The surface covered by this nanobody consisted mainly of one helix and a neighbouring strand of a DUF1659 domain-containing protein from Caldicellulosiruptor. All structures and outcomes here were computed, so they are plausible predictions that no measurement has checked.

Target: MAANPLTGNLLIKLQNGTTSTGKIRVKTLSYDIRPDAQDLDVYQVAQAIASLQTKPLYAIIRQNNFELVY

Starting nanobody: QVQLVESGGGLVQAGGSLRLSCAASGSDSILRVMGWYRQAPGKQRELVAAILSTGLTLYGDFVKGRFTISRGNAKNTVYLQMNSLSVEDTAVYYCAAVESLAPGVFKGYWGQGTQVTVSS

Predicted structure:
Amino acid sequence: MAANPLTGNLLIKLQNGTTSTGKIRVKTLSYDIRPDAQDLDVYQVAQAIASLQTKPLYAIIRQNNFELVY
Amino acid sequence: QVQLVESGGGLVQAGGSLRLSCAASGSDSILRVMGWYRQAPGKQRELVAAILSTGLTLYGDFVKGRFTISRGNAKNTVYLQMNSLSVEDTAVYYCAAVESLAPGVFKGYWGQGTQVTVSS
């Protein structure tokens, strides 16, 4: 059994105000990326994208999906 | 002082293709990230594609393989090849670039925008 990479996603979460209980609301931007892209490159482009937003950055998340094959 | 100039917009029939161009002037160094945003009437501006100086590309999920961003031979020049256009792609397309001034310090630049209109 092996794990084959599929598509990857970059999630950029931005601060989008607060709830009535004071919890930070989050707006999520989602983009497709190559599964073999380098983490530092992905982080750099995510910071660049975030710098063009009016809302402050909350988090940068990378998601990878893998196909399990026999 | 970086200035971005877009070209290539216009009117095209659905199913057709357009190629947008953007050139940056006023910087001797390679801009770390360049890309394209679009804004349709009544909608928020959304990222279409971005390309890093290392060659990494990313696309908005609505692109679905129809568009390709690339760097040109000229310094700080990018293209957006748009194929299989539909009326939903009608928008003003903006070139954008981000300059890294220091670790964690960025400066963004926007072009004036170019209209793309897709007729059925």
């Amino acid at each position: 059994m092996a794990a084959n990479p599929l598509t990857g996603n970059l999630l950029i979460k931005l601060q989008n105000g607060t709830t009535s209980t004071g919890k930070i609301r989050v707006k999520t931007l989602s983009y497709d990326i190559r599964p073999d892209a380098q983490d530092l490159d992905v982080y750099q482009v995510a910071q660049a994208i975030a710098s063009l937003q009016t809302k402050p950055l909350y988090a940068i998340i990378r998601q990878n999906n893998f196909e399990l094959v026999y | 002082q970086v200035q971005l100039v877009e070209s290539g917009g216009g009117l095209v029939q659905a199913g057709g293709s357009l190629r947008l161009s953007c050139a940056a002037s006023g910087s001797d160094s390679i801009l770390r990230v360049m890309g394209w945003y679009r804004q349709a009437p009544g909608k928020q501006r959304e990222l279409v594609a971005a390309i890093l100086s290392t060659g990494l590309t990313l696309y908005g999920d609505f692109v679905k393989g129809r568009f390709t961003i690339s760097r040109g031979n000229a310094k700080n020049t990018v293209y957006l090849q748009m194929n299989s256009l539909s009326v939903e792609d009608t928008a003003v397309y903006y070139c954008a670039a981000v300059e890294s001034l220091a670790p964690g310090v960025f400066k963004g630049y926007w072009g004036q925008g170019t209209q793309v209109t897709v007729s059925s």

Numbering is sequential along each chain and follows no antibody scheme, and every mutation belongs to the binder. The target helix presented D41 near one end, followed by the hydrophobic V45, A48, I49 and L52, while the strand supplied Y31 and I33. The binder's CDR2 spanned helix and strand, CDR1 and CDR3 met the helix, and framework residues reached both.

## Step 1: L52→A

The binder's L52, in CDR2, rested against target D41 and V45 and was shortened to alanine. The variant scored far above the start and became the best design so far. A52 only grazed target V45, while binder F106 gained target A48. The smaller residue may have let the binder settle differently, but the contacts do not explain so large a gain.

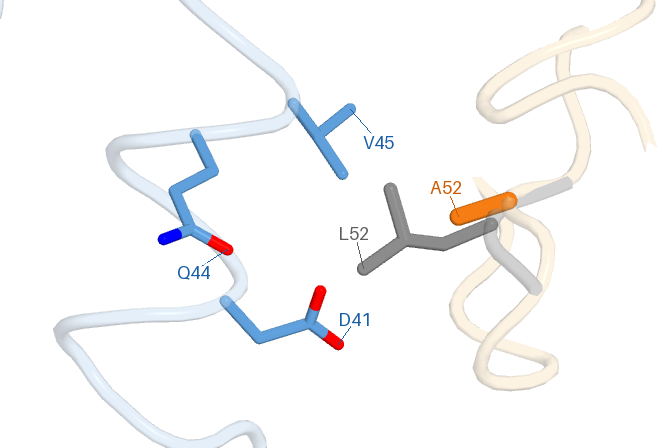
L52→A near target D41, Q44 and V45, with the old side chain gray, the new one orange and target residues blue. Here and below, any dashes link polar atoms that lie close in one sampled model; only those that persist from model to model count as bonds in the text.

## Step 2: T54→G and L58→V

In CDR2, T54 hydrogen-bonded to target D41, and L58 lay against target Y31, I33 and V45. Replacing both left the score about level, and neither mutation was kept. Glycine lost the contact with D41, whereas valine held all three partners and added target I49. The mutations may have been individually neutral or may have offset each other.

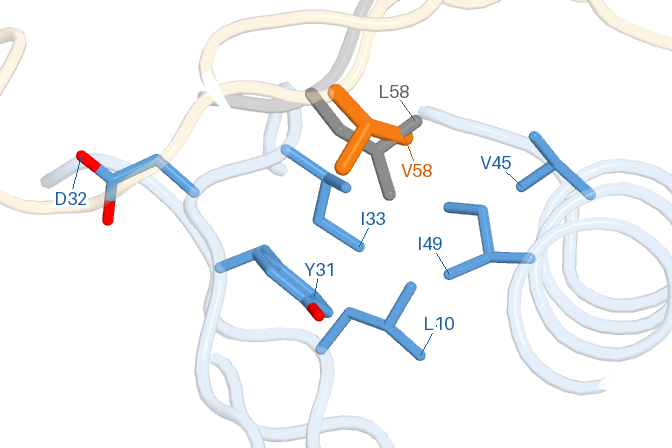
L58→V near target Y31, I33, V45 and I49.

## Step 3: D28→T and L56→F

D28 in CDR1 had no lasting contact, while L56 in CDR2 touched target D41, V42 and V45. The predicted effect was positive, and both mutations were carried forward. F56 kept those partners and added target A37, while T28 stayed out of the interface. The broader ring probably covered this end of the helix better, although its effect was not isolated.

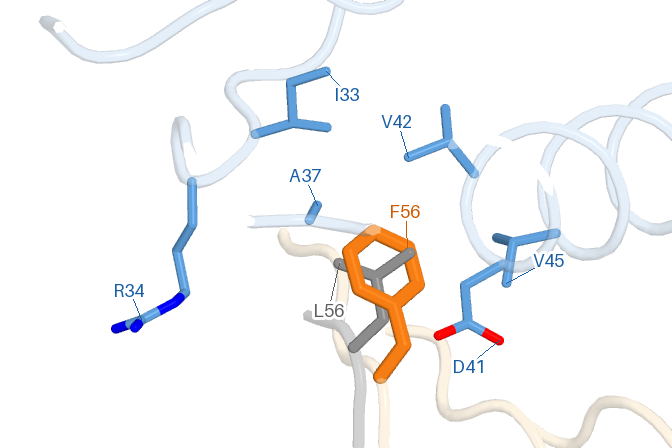
L56→F near target A37, D41, V42 and V45.

## Step 4: L58→V and V98→I

L58 now touched target Y31 and V45, and V98 in CDR3 met target A48 and L52. This pair was inferior by the score and was dropped. I98 reached nothing new, and V58 retained only Y31, suggesting that valine was too short here to bridge strand and helix.

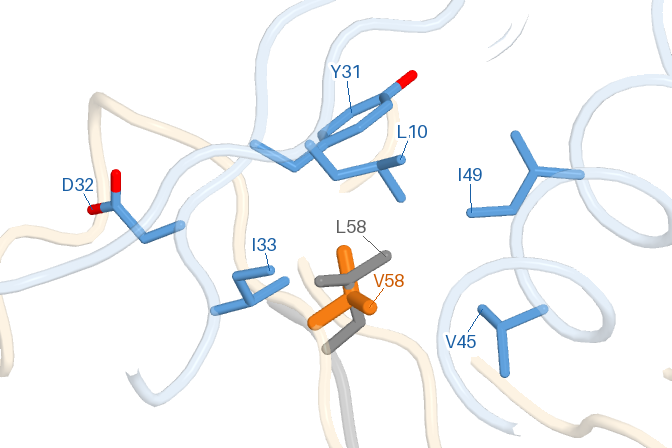
L58→V beside target Y31, I33 and V45.

## Step 5: A52→L

A52, which just brushed target V45, was returned to leucine. The score was essentially unchanged, so alanine stayed. Leucine contacted target D41, Q44 and V45, but binder V33 and T54 each lost some packing. The large advantage of alanine in step 1 thus seemed to depend on the surrounding sequence, perhaps on position 56.

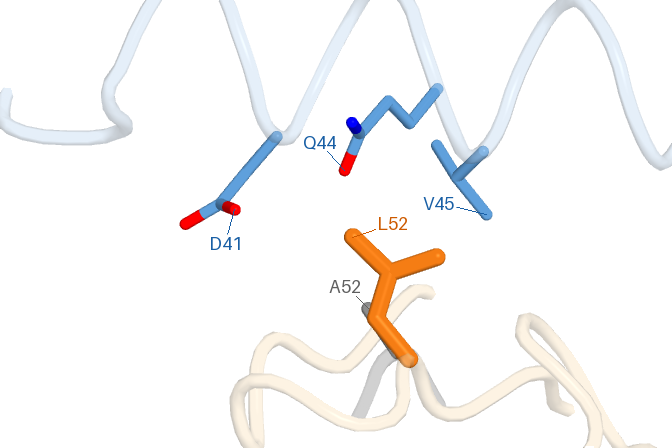
A52→L near target D41, Q44 and V45.

## Step 6: A52→S and F56→L

A52 lay at the edge of target V45, and F56 covered target A37, D41, V42 and V45. With serine and leucine in their places, the modelled interface deteriorated, and the pair was set aside. S52 made the same faint contact as alanine. L56 kept the ring's partners and added target R34, so any cost there probably reflected the quality of the packing.

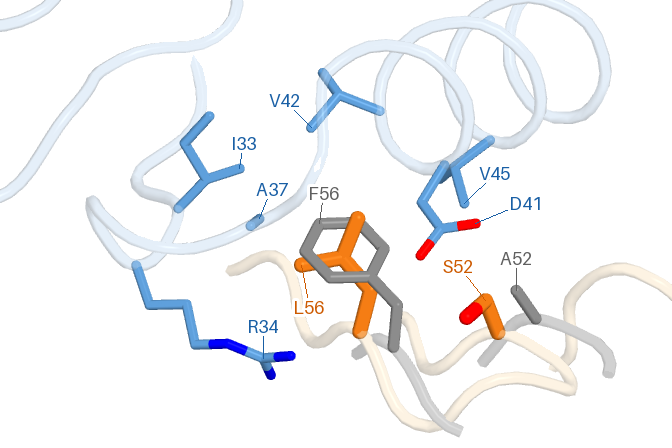
F56→L and A52→S near target A37, D41, V42 and V45.

## Step 7: F56→I and A96→I

F56 sat on the patch around target V42, while A96 in CDR3 scarcely reached target L52. The variant scored far below the best design so far. I56 lost V42, and binder T54 lost its hydrogen bond to target D41. I96 pressed against target L52 as binder W110 lost it, so the added bulk may have displaced a useful neighbour.

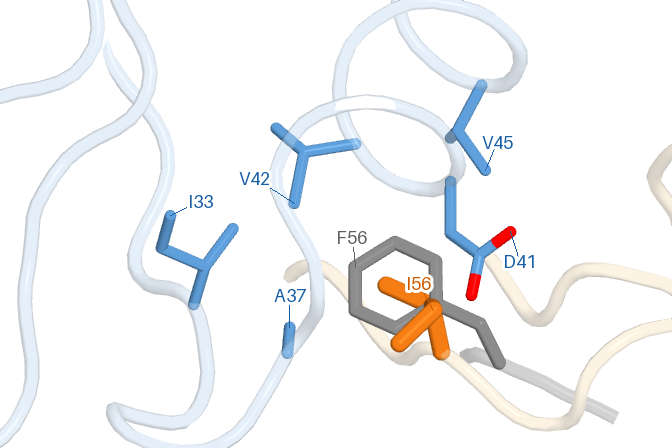
F56→I near target A37, D41, V42 and V45.

## Step 8: T54→S and F106→Y

T54 both touched and hydrogen-bonded to target D41, and F106 in CDR3 rested on target Q47 and S51. The predicted effect was neutral, and the pair was not retained. Serine preserved the hydrogen bond and tyrosine the ring contacts, which probably explains why both were tolerated.

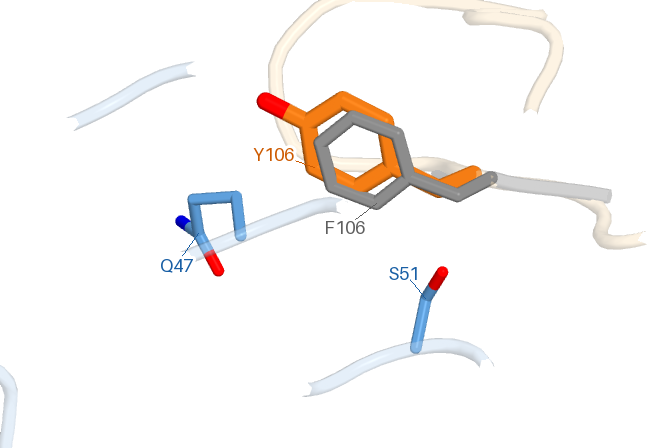
F106→Y near target Q47 and S51.

## Step 9: L58→V and F106→Y

L58 linked target Y31 and V45, while F106 lay over target Q47 and S51. Together these mutations scored below the best design so far. Y106 added a hydrogen bond to Q47, but V58 lost V45. Since tyrosine had been tolerated in step 8, the shorter residue at 58 was the likelier cause.

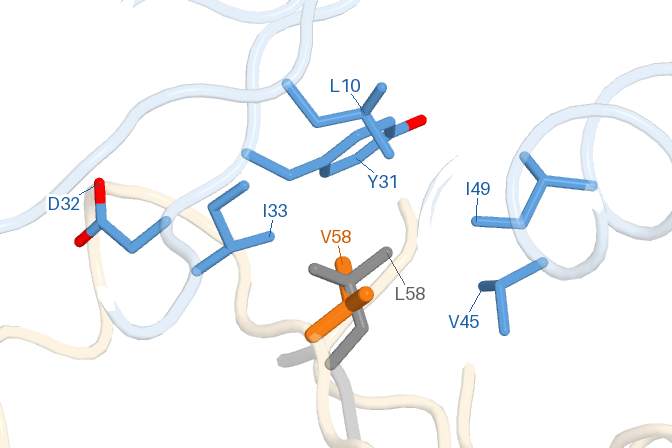
L58→V with target Y31, V45 and I49.

## Step 10: A52→F and T54→G

A52 made only glancing contact with target V45, and T54 held target D41. The modelled interface deteriorated sharply, and both mutations were discarded. F52 lay against target Q44 and V45, but G54 made no lasting contact and binder F56 also lost D41. The new ring may have shifted CDR2 just as glycine removed a polar anchor.

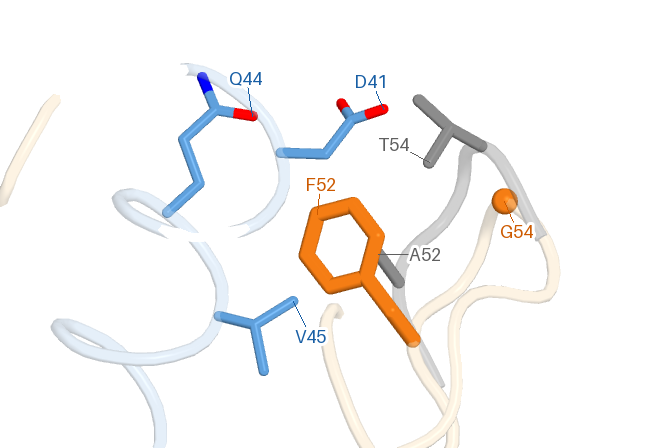
A52→F and T54→G near target D41, Q44 and V45.

## Step 11: V98→A and G104→Q

In CDR3, V98 contacted target A48 and L52, whereas G104 had no stable partner. The variant was superior by the score and became the best design so far. A98 kept only A48, binder A96 closed onto target L52, and Q104 lightly touched target Y43 and Q47. The loop may have settled better along the helix, though neither mutation can be credited alone.

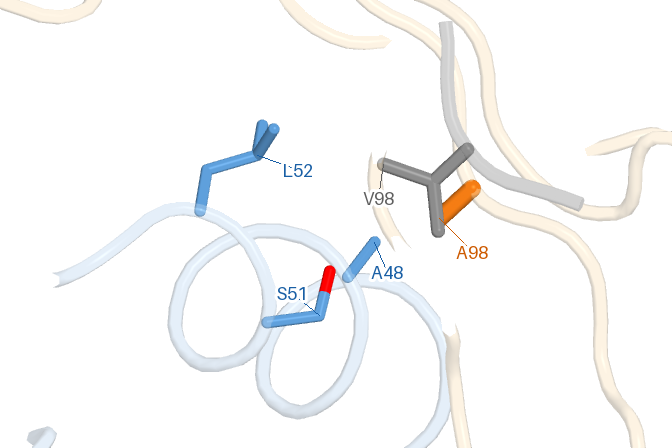
V98→A near target A48, S51 and L52.

## Step 12: R32→F and L58→V

R32 in CDR1 leaned on target Q44, and L58 touched target Y31, I33 and V45. The predicted effect was strongly negative, so neither mutation stayed. F32 spread over target Q44, V45 and A48, but V58 kept only Y31 and binder T54 let go of target D41. The losses in CDR2 apparently outweighed the added packing.

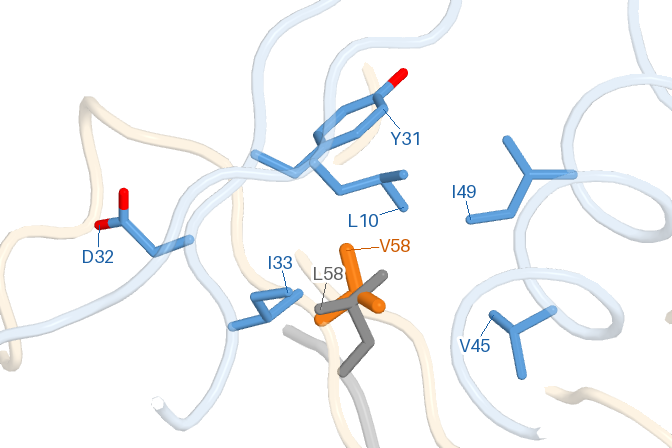
L58→V near target Y31, I33 and V45.

## Step 13: R32→F and F106→Y

R32 and F106 both touched target Q44, with F106 also reaching target Q47. This pair was far inferior by the score and was dropped. Y106 met target Q47 and A48, F32 again spread along the helix, and binder T54 again lost its hydrogen bond. Two large declines sharing R32→F suggested that a rigid ring suited this site less well than flexible, charged arginine.

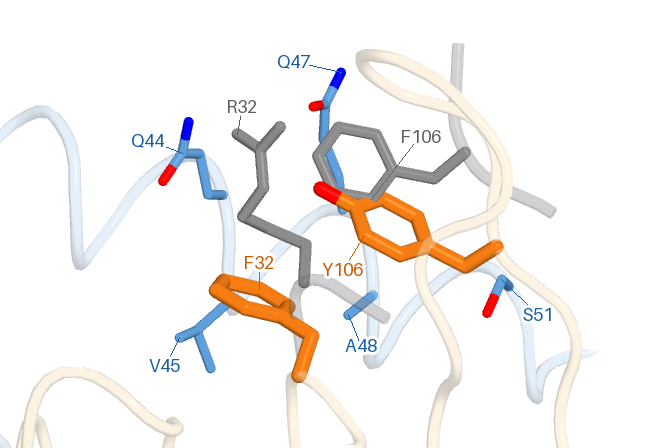
F106→Y and R32→F near target Q44, V45, Q47 and A48.

## Step 14: F56→T and Q104→L

F56 covered target A37, D41, V42 and V45, while Q104 skimmed target Y43 and Q47. The result scored far below the best design so far. L104 lay against target Y43, Q44 and Q47, but T56 offered only a hydrogen bond to D41. Uncovering the hydrophobic patch was probably the main cost.

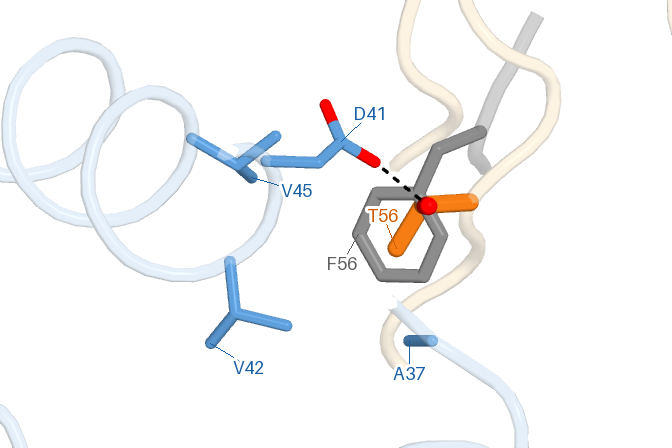
F56→T near target A37, D41, V42 and V45.

## Step 15: L58→Y

L58, seated among target Y31, I33 and V45, was the only residue changed. The modelled interface deteriorated greatly, and leucine stayed. Tyrosine kept the same partners, but binder F56 lost target V42 and binder F106 lost target Q44. The larger, more polar side chain probably fitted poorly and disturbed the binder's seating.

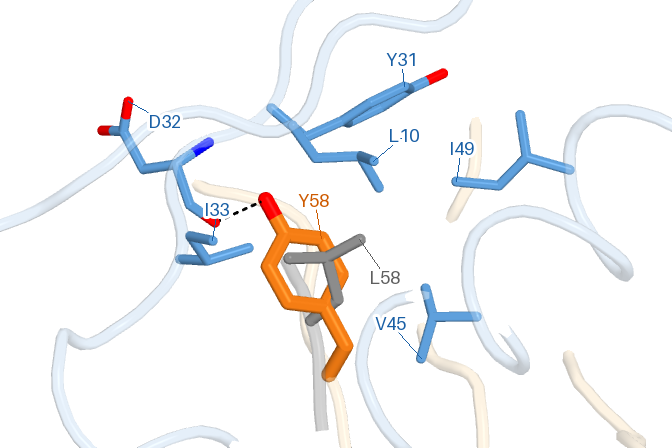
L58→Y near target Y31, I33 and V45.

## Step 16: L58→V and G108→Q

L58 contacted target Y31, I33 and V45, and G108 in CDR3 hydrogen-bonded through its backbone to target S51. The predicted effect was large and negative, and neither mutation was kept. V58 lost I33. Q108 still bonded to S51, but binder A96, A98 and F106 each lost a helix contact, suggesting that a side chain at 108 disturbed CDR3.

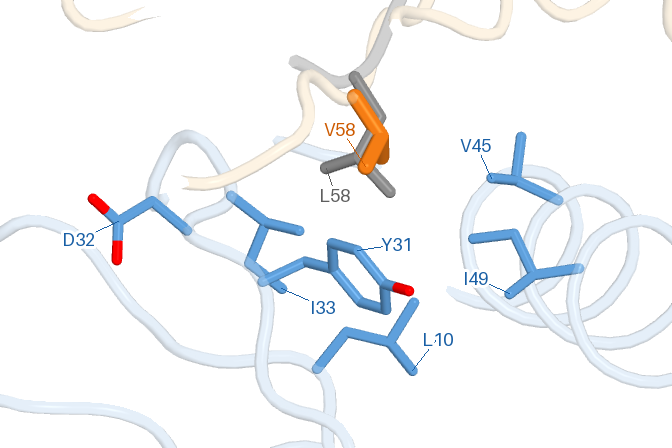
L58→V beside target Y31, I33, V45 and I49.

## The resulting design

The best design overall came from step 11 and carried D28→T, L52→A, L56→F, V98→A and G104→Q. It scored far above the start, and its interface was predicted with confidence.

Final nanobody: QVQLVESGGGLVQAGGSLRLSCAASGSTSILRVMGWYRQAPGKQRELVAAIASTGFTLYGDFVKGRFTISRGNAKNTVYLQMNSLSVEDTAVYYCAAAESLAPQVFKGYWGQGTQVTVSS

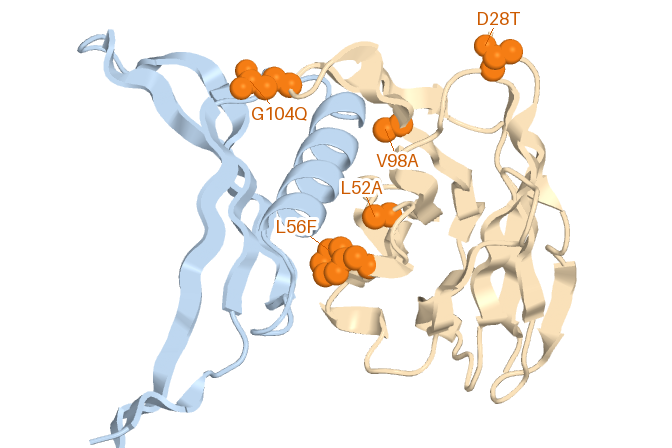
The final complex, with the target pale blue, the binder pale orange and side chains that differ from the start as orange spheres.

Against this target, the predictions favored a hydrophobic CDR2, with phenylalanine at 56 over target A37, V42 and V45, and leucine at 58 bridging strand and helix. Threonine or serine at 54 supplied a hydrogen bond to target D41, though step 2 suggested it was not always essential. Binder V33 lay along the helix, while binder Y37, A96 and W110 surrounded target L52. The favored design also had small residues at 52, 98 and 108, arginine at 32, glutamine at 104 and an aromatic ring at 106.

The predictions argued most directly against tyrosine at 58. On the less certain evidence of paired mutations, they also disfavored valine at 58 once F56 was present, smaller residues at 56, phenylalanine at 32 or 52, and added bulk at 96 or 108.